# Recognition of a Strand-and-Loop Surface on IF-3

The binder covered a patch of the bacterial translation initiation factor IF-3 where strands presented small hydrophobic side chains, bordered by loops and a lysine-rich helix. The starting design was a helical minibinder of 67 residues.

Target sequence: MKSRRKRSKVEAVKYRANYQIEAPVVKVVDENKRMIGEMPTKEAIRLAKSKGLDLIEVAPTATPPVCRILDYGKFIYEKKRKERESRKRQHQVDVRQMRFTLKISDHDYQVKLKKIRKFLTAGNRVRIMVRLRGREITRKNLALDLINQILKDVTDLGSLEGNYKIEERNVTGLIIPRR

Starting binder: PGYSEEEVEREVEEILRRHGLEDYKLLFEDMTFEQMFETARFVFPDPEVAERVLREFEELERRVEAQ

This is the structural model for those sequences.
Amino acid sequence: MKSRRKRSKVEAVKYRANYQIEAPVVKVVDENKRMIGEMPTKEAIRLAKSKGLDLIEVAPTATPPVCRILDYGKFIYEKKRKERESRKRQHQVDVRQMRFTLKISDHDYQVKLKKIRKFLTAGNRVRIMVRLRGREITRKNLALDLINQILKDVTDLGSLEGNYKIEERNVTGLIIPRR
Amino acid sequence: PGYSEEEVEREVEEILRRHGLEDYKLLFEDMTFEQMFETARFVFPDPEVAERVLREFEELERRVEAQ
């Protein structure tokens, strides 16, 4: 019986595990990172299961493919954790936040724009956050328009990194300095 | 600042990419340099490619230790 259908990006299985491995023979590196050797895939799966672990095809293009014996869930958890820590470290070092509302006056806009330009000239990254209140939460396009206007006004000093972050009550953009 | 684990992993990935071995990057994750040396000898099919990659891993190890 089909266990579940994954149509999202995760349908492109990044790592074949256990019975998903199609090669008849694999090279195996065990849970202690020791090289065990070549063996039939079914034997490698049995070996991993006897240890309470999984067989993961980590180098599928090798001949034969190379697999590691490890806990799949822990492996995925650790990769996600390392990615979060890497991003946190970068953001913590040099990001200044500037908050906006949709009803910002022209005067207040210019004051904040001057600060943004000063931060970018100094080499800082600037996170623009447009806070949405009440019925404004349905008007995220206006928040995007505001951020785009800011980007146009600082194009000589910086550019948008990645995509906008759209949340229920916030729209955020990260501006990085040019050189 | 010195080399973090993430920076070492990025350098290892770049070394593999230069040799057309980027598909092997997951194999080398969470390994000490000694483990990487032994793994490379075990998995790479061409001894000359393995030797070149090992030299670059050794050079990376020296840079990391010199910090």
């Amino acid at each position: 019986m089909k266990s579940r259908r994954k149509r999202s990006k995760v349908e492109a299985v990044k790592y074949r595990a256990n019975y998903q491995i199609e090669a008849p023979v694999v090279k195996v590196v065990d849970e202690n990172k020791r090289m065990i050797g070549e063996m039939p895939t079914k034997e490698a799966i049995r070996l991993a299961k006897s240890k309470g672990l999984d067989l993961i095809e980590v180098a599928p293009t090798a001949t034969p493919p190379v697999c590691r014996i490890l806990d799949y869930g822990k492996f995925i958890y650790e990769k996600k954790r390392k990615e979060r820590e890497s991003r946190k470290r970068q953001h913590q070092v040099d990001v200044r936040q500037m908050r906006f509302t949709l009803k910002i006056s022209d005067h207040d806009y210019q004051v904040k724009l001057k600060k943004i330009r000063k931060f970018l000239t100094a080499g800082n990254r600037v996170r623009i956050m447009v806070r949405l209140r009440g019925r404004e939460i349905t008007r995220k396009n206006l928040a995007l328009d505001l951020i785009n206007q800011i980007l146009k006004d600082v194009t000589d000093l910086g550019s948008l990194e990645g995509n906008y972050k759209i949340e229920e009550r916030n729209v955020t953009g990260l501006i990085i300095p040019r050189r | 600042p010195g080399y973090s684990e993430e920076e070492v992993e990025r350098e290892v990935e770049e070394i593999l990419r230069r040799h057309g071995l980027e598909d092997y990057k997951l194999l080398f994750e969470d390994m000490t340099f000694e483990q990487m040396f032994e793994t490379a000898r075990f998995v790479f099919p061409d001894p000359e490619v393995a030797e070149r990659v090992l030299r670059e891993f050794e050079e990376l190890e020296r840079r990391v230790e010199a910090q």

Every structure here was computed, and every gain, loss or neutral effect was an estimate rather than a measurement. Each round changed the parent, meaning the best binder up to that point.

## Helices 2 and 3 on the target's strands

In round 1, L26→D/L27→I was expected to enhance affinity, and the variant became the parent. In the binder's helix 2, L26 had rested against the target's Y15, V58 and K79. Aspartate stayed against Y15 and V58 while adding a hydrogen bond to Y15, a salt bridge to K79 and a backbone hydrogen bond to R68. I27 kept the contact with the target's V66 and the backbone bond to R68, but packed against A59 instead of V58 and R68. A carboxylate plausibly suited this basic edge, although neither change was tested alone.

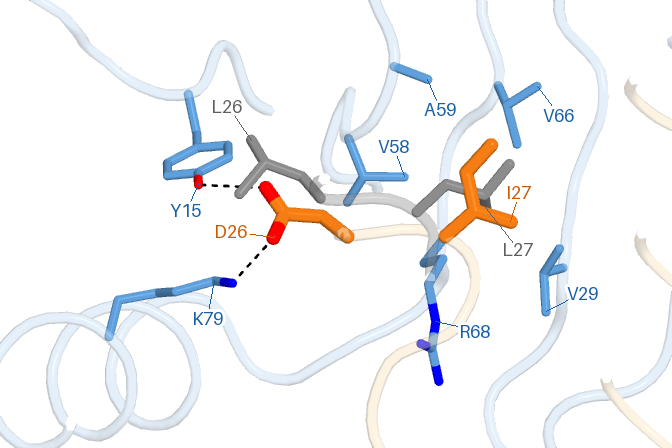
L26→D/L27→I beside the target's Y15, V58, V66 and K79, with old side chains gray, new ones orange and target residues blue. These views use one predicted model apiece and draw its polar contacts as dashes; the text counts only contacts that most of the models share.

Round 2 made the single change F42→S, which was also expected to enhance affinity and was carried forward. In helix 3, the phenylalanine had covered the target's K27, M35 and G37. Serine retained the backbone hydrogen bond to K27 and packed only against M35. The contacts did not explain the gain; a small polar group may simply have fitted better beside the lysine.

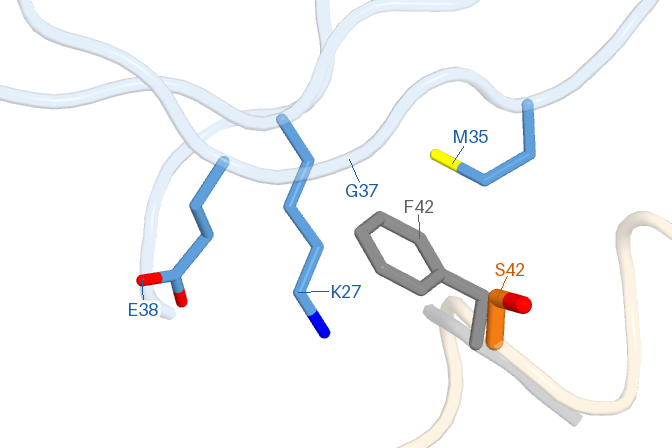
F42→S near the target's K27, M35 and G37.

For round 3, E9→H/Y24→S/D26→Y/Q35→R, the expectation was greatly reduced affinity. H9 lost the salt bridge to the target's K82, and S24 left A62. Y26 reached the target's F75 but gave up the polar bonds to Y15 and K79, while R35 brought positive charge close to the target's R34. The extra aromatic packing apparently could not offset poorer charge pairing.

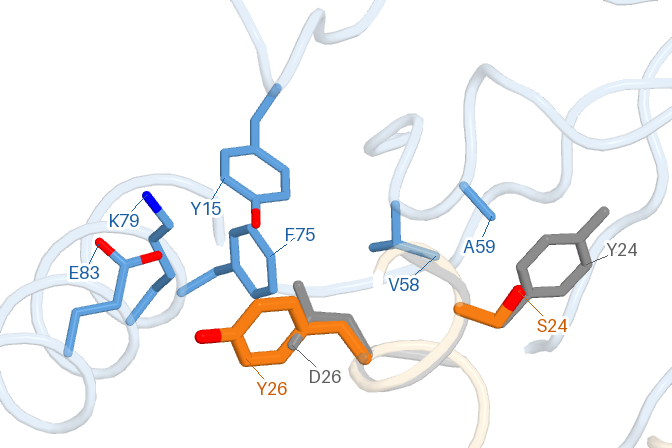
D26→Y and Y24→S near the target's Y15, A59, F75 and K79, with the old binder laid onto the new pose.

Round 4 combined E6→F/D26→A/I27→K/F28→L and was expected to reduce affinity sharply. No reliable binding arrangement emerged. Alanine removed the carboxylate paired with the target's K79, and lysine put a charge where isoleucine had met the target's A59 and V66. Either could have been costly.

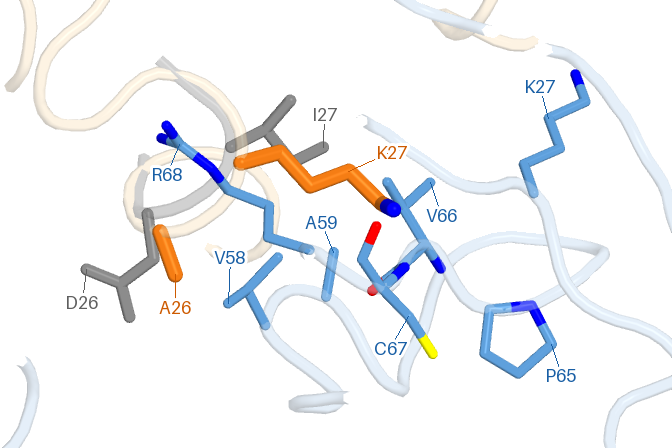
D26→A and I27→K near the target's V58, A59, V66 and R68, with the variant laid onto the earlier pose.

A large reduction in affinity was likewise expected from I27→W/E29→D in round 5. The complex could not be modelled with confidence. Tryptophan may have been too bulky for the site against the target's A59 and V66, and aspartate shortened a side chain that had reached its K79 and K82.

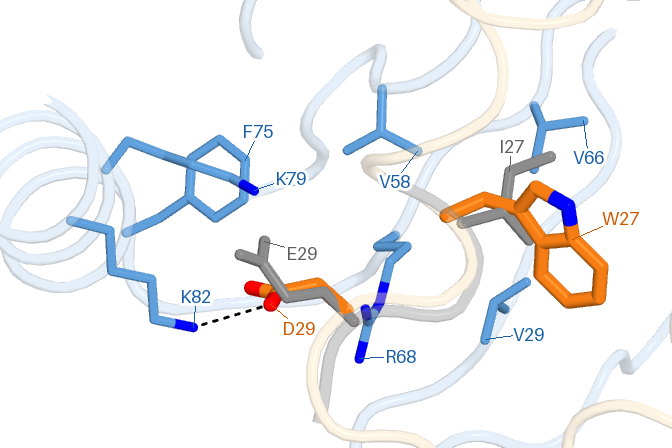
I27→W/E29→D near the target's V66, R68, K79 and K82.

## The target's lysines and flanking loops

Round 6, Y24→F/D26→T/D30→K/Q35→D, was expected to reduce affinity. F24 still touched the target's A62, and positions 30 and 35 kept their contacts with its K33. T26 gained packing against the target's F75 but lost Y15 and held K79 by a hydrogen bond instead of a salt bridge. That exchange, or the added positive charge at 30, could have accounted for the decline.

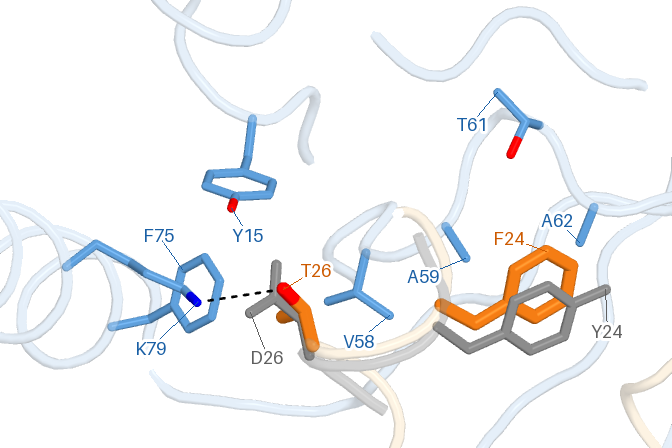
D26→T and Y24→F near the target's Y15, A62, F75 and K79.

With E9→P/D26→P/E29→V/D30→N in round 7, affinity was expected to fall steeply. The salt bridges from positions 9, 26 and 29 to the target's K79 and K82 all disappeared. P26 still packed against the target's Y15 and V58 but formed no hydrogen bonds to it. Stripping acids from this face probably mattered, and prolines may also have strained the helices.

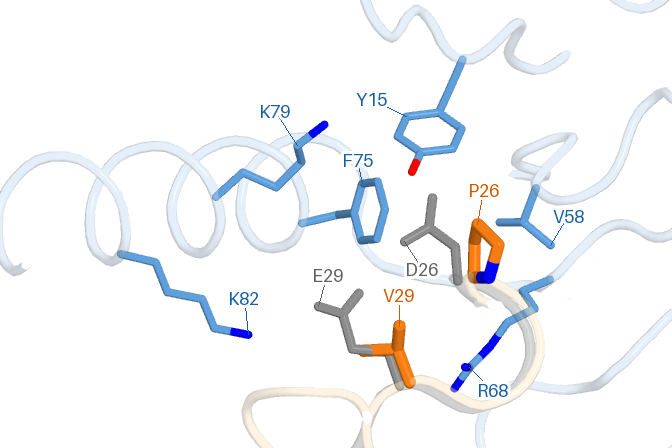
D26→P and E29→V near the target's Y15, R68, K79 and K82.

The pair in round 8, E9→Q/Q35→G, was expected to reduce affinity. Glutamine, similar in size to glutamate but neutral, lost the salt bridge to the target's K82. Glycine only grazed the target's K33, against which Q35 had packed, and may have loosened helix 3. A new contact between the binder's M31 and the target's V29 evidently did not compensate.

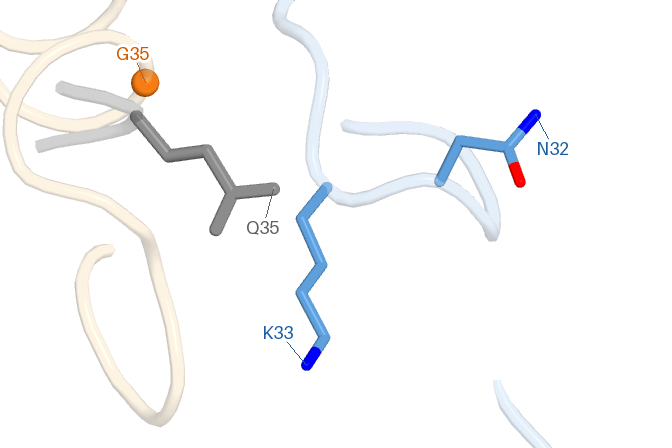
Q35→G beside the target's N32 and K33.

Round 9 introduced E6→P/D23→E/F28→Y/V43→I, with much reduced affinity expected. Some contacts actually grew: E23 added a hydrogen bond to the backbone of the target's A62, and I43 reached its K27 and M35. However, P6 lost a salt bridge to the target's R81, and the binder's D26 lost its backbone bond to R68. Proline in helix 1 was a plausible but unproven cause.

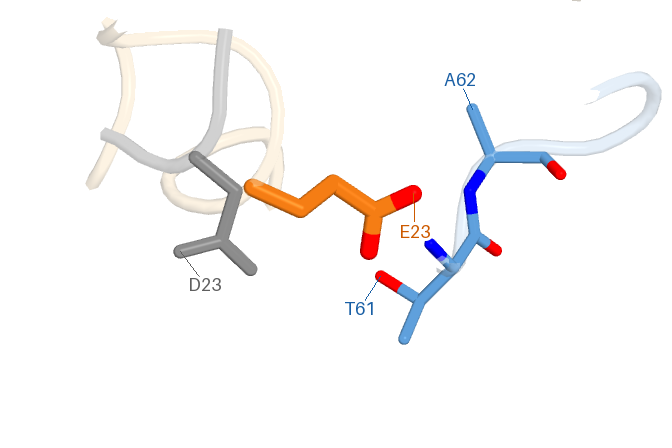
D23→E beside the target's T61 and A62.

In round 10, E9→D/Q35→N/P45→K/E65→R was expected to enhance affinity, and all four changes entered the parent. D9 preserved the salt bridge to the target's K82. N35 exchanged packing against the target's K33 for a hydrogen bond to its backbone, and K45 bonded to the backbone of T63, where proline had made no lasting contact. R65 stayed off the interface. The binder's M31 and T39 also settled against the target's V29 and M35, respectively. Better anchoring to the loops offered a likely explanation, though no single change could be credited.

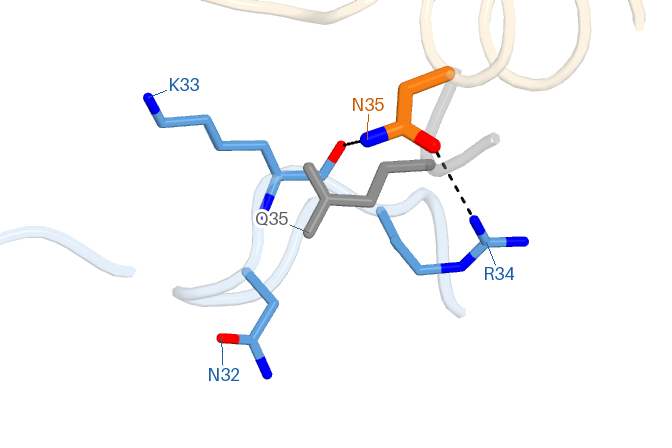
Q35→N beside the target's N32, K33 and R34.

## The central patch and its rim

Reduced affinity was expected for round 11, E5→R/Y24→F/D26→P/I27→L. R5 made no steady contact, while F24 added the target's A59 and L27 spread across its V29, V58, V66 and R68. Yet P26 lacked the polar bonds to the target's Y15 and K79, and the binder's D23 and T39 lost their contacts. Broader hydrophobic coverage again seemed a poor substitute for polar pairing.

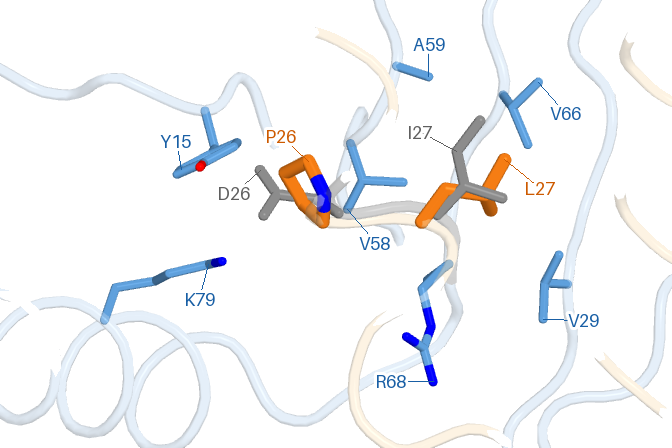
I27→L and D26→P near the target's Y15, V58, V66 and K79.

Round 12 tried E6→Q/R17→M/D26→S/E29→D and was also expected to reduce affinity. Q6 merely brushed the target, and M17 stayed clear. D29 retained the backbone bond to the target's R68 and the salt bridge to K79, so the shorter acid could still reach. S26 lost the target's Y15 and offered K79 only a hydrogen bond, making it the likelier liability.

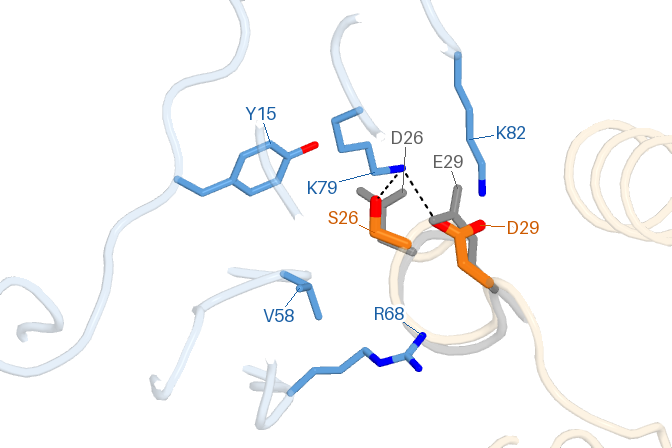
D26→S and E29→D near the target's Y15, R68 and K79.

Y24→M/T39→M, in round 13, was expected to reduce affinity substantially. M24 kept contact with the target's A62, and M39 extended from its M35 to V29. Meanwhile, the binder's M31, N35 and V43 lost their contacts with the target's V29, K33 backbone and V66, respectively. The longer side chain at 39 may have displaced its neighbors.

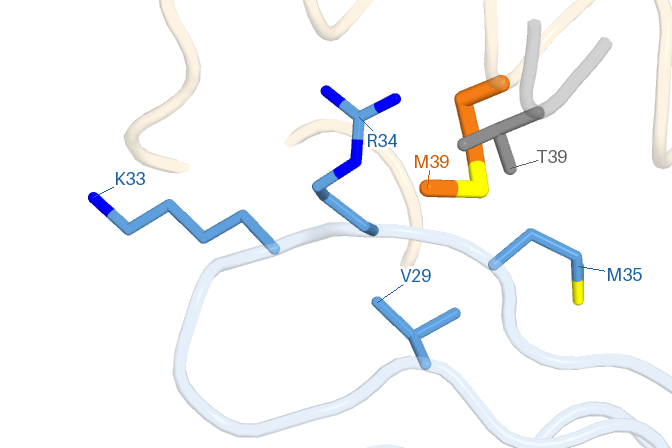
T39→M near the target's V29, K33 and M35.

Round 14 made the change F44→L, which was expected to leave affinity essentially unchanged, and the parent was retained. Neither side chain at this loop position touched the target consistently, in keeping with the neutral result.

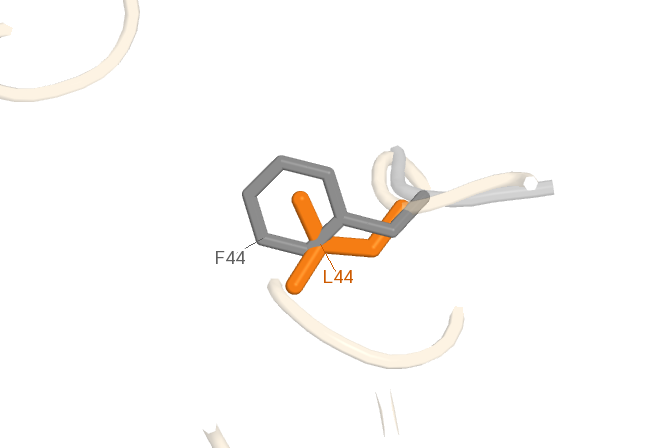
F44→L, with no target residue close enough to be drawn.

In round 15, R17→M/Y24→H/D26→W/M31→W brought an expected steep reduction in affinity. No dependable pose was found. Tryptophans replaced both the acid paired with the target's K79 and the methionine against its V29 and K33, so crowding and lost charge were both possible causes.

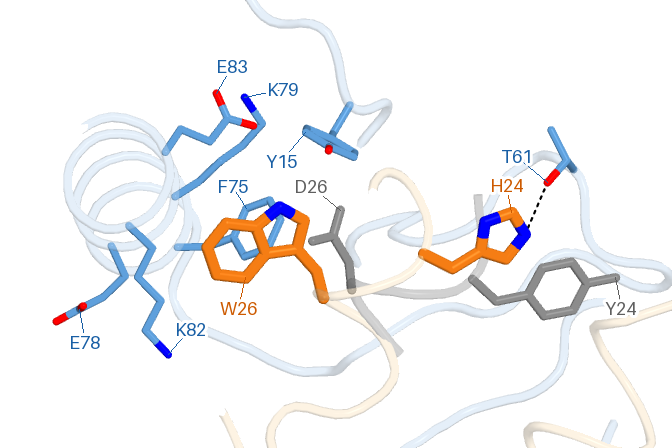
D26→W and Y24→H near the target's Y15, T61, F75 and K79.

Affinity was expected to be greatly reduced by E6→D/Y24→D/D30→E/E38→R in round 16. The binder's placement was again uncertain. Arginine reversed a charge that had paired with the target's R34, and aspartate replaced the ring against its A62. Adding acid evidently carried no automatic benefit.

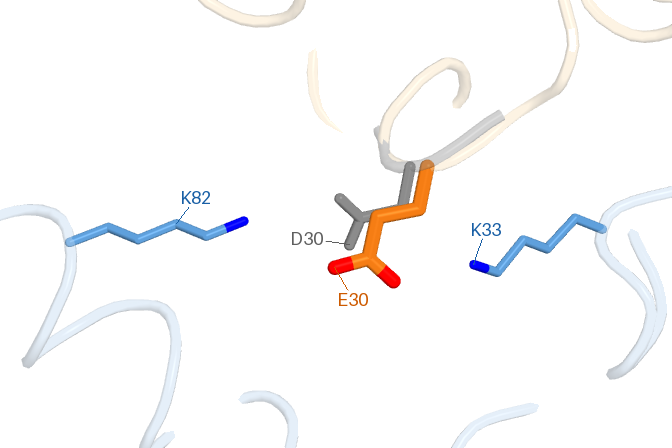
D30→E near the target's K33 and K82, with the variant laid onto the earlier pose.

Round 17, R10→K/Y24→R, was expected to reduce affinity severely. It too yielded no trustworthy pose. Because the binder's R10 had made no steady target contact and lysine conserved its charge, suspicion fell mainly on the arginine replacing Y24 against the target's A62.

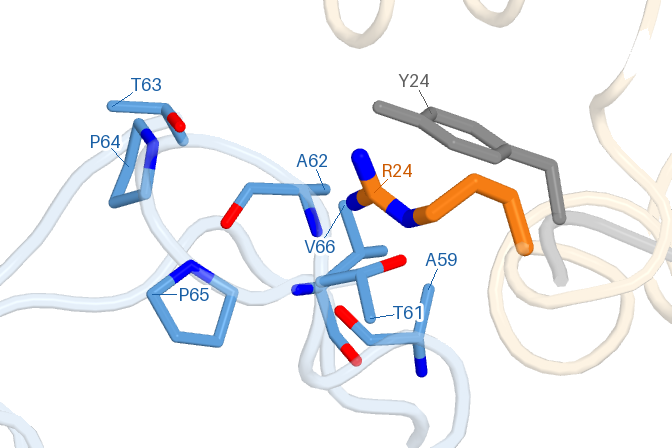
Y24→R near the target's A59, T61 and A62, with the variant laid onto the earlier pose.

## The interface as a whole

The best design was the parent established in round 10, carrying E9→D/L26→D/L27→I/Q35→N/F42→S/P45→K/E65→R. Its interface was modelled with confidence, and its affinity was expected to be greatly enhanced over the start.

Final binder: PGYSEEEVDREVEEILRRHGLEDYKDIFEDMTFENMFETARSVFKDPEVAERVLREFEELERRVRAQ

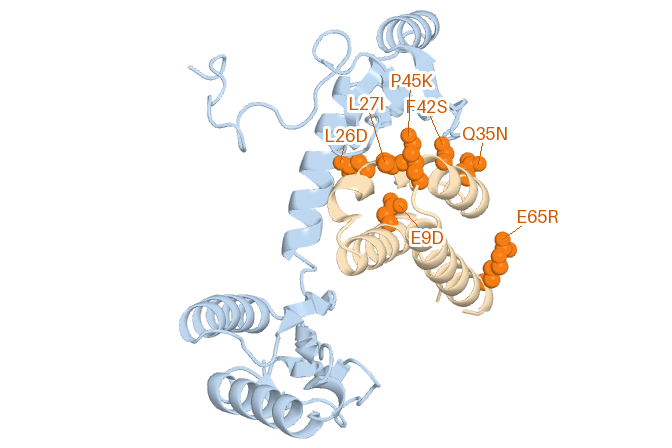
The final complex, with the target pale blue, the binder pale orange and side chains differing from the start shown as orange spheres.

The predictions favored acids that met specific basic partners: binder D26 and E29 at the target's K79, D9 at K82 and E38 at R34. Aspartate at 26 combined charge pairing with a hydrogen bond to the target's Y15, and every variant replacing it fared worse, though always alongside other changes.

Nonpolar contacts came from the binder's I27 and V43 on the target's V66, M31 on V29, T39 on M35 and Y24 on A62. Around them, the predictions favored hydrogen bonding: backbone bonds from binder positions 26, 27 and 29 to the target's R68, with D23 at T61, D30 and N35 at K33, a small S42 at K27 and K45 at T63.

The patterns to avoid, inferred mostly from combined changes, were lost salt bridges, positive charge facing the target's R34, charge at binder positions 24 or 27, added bulk at 26, 27, 31 or 39, and proline within the helices.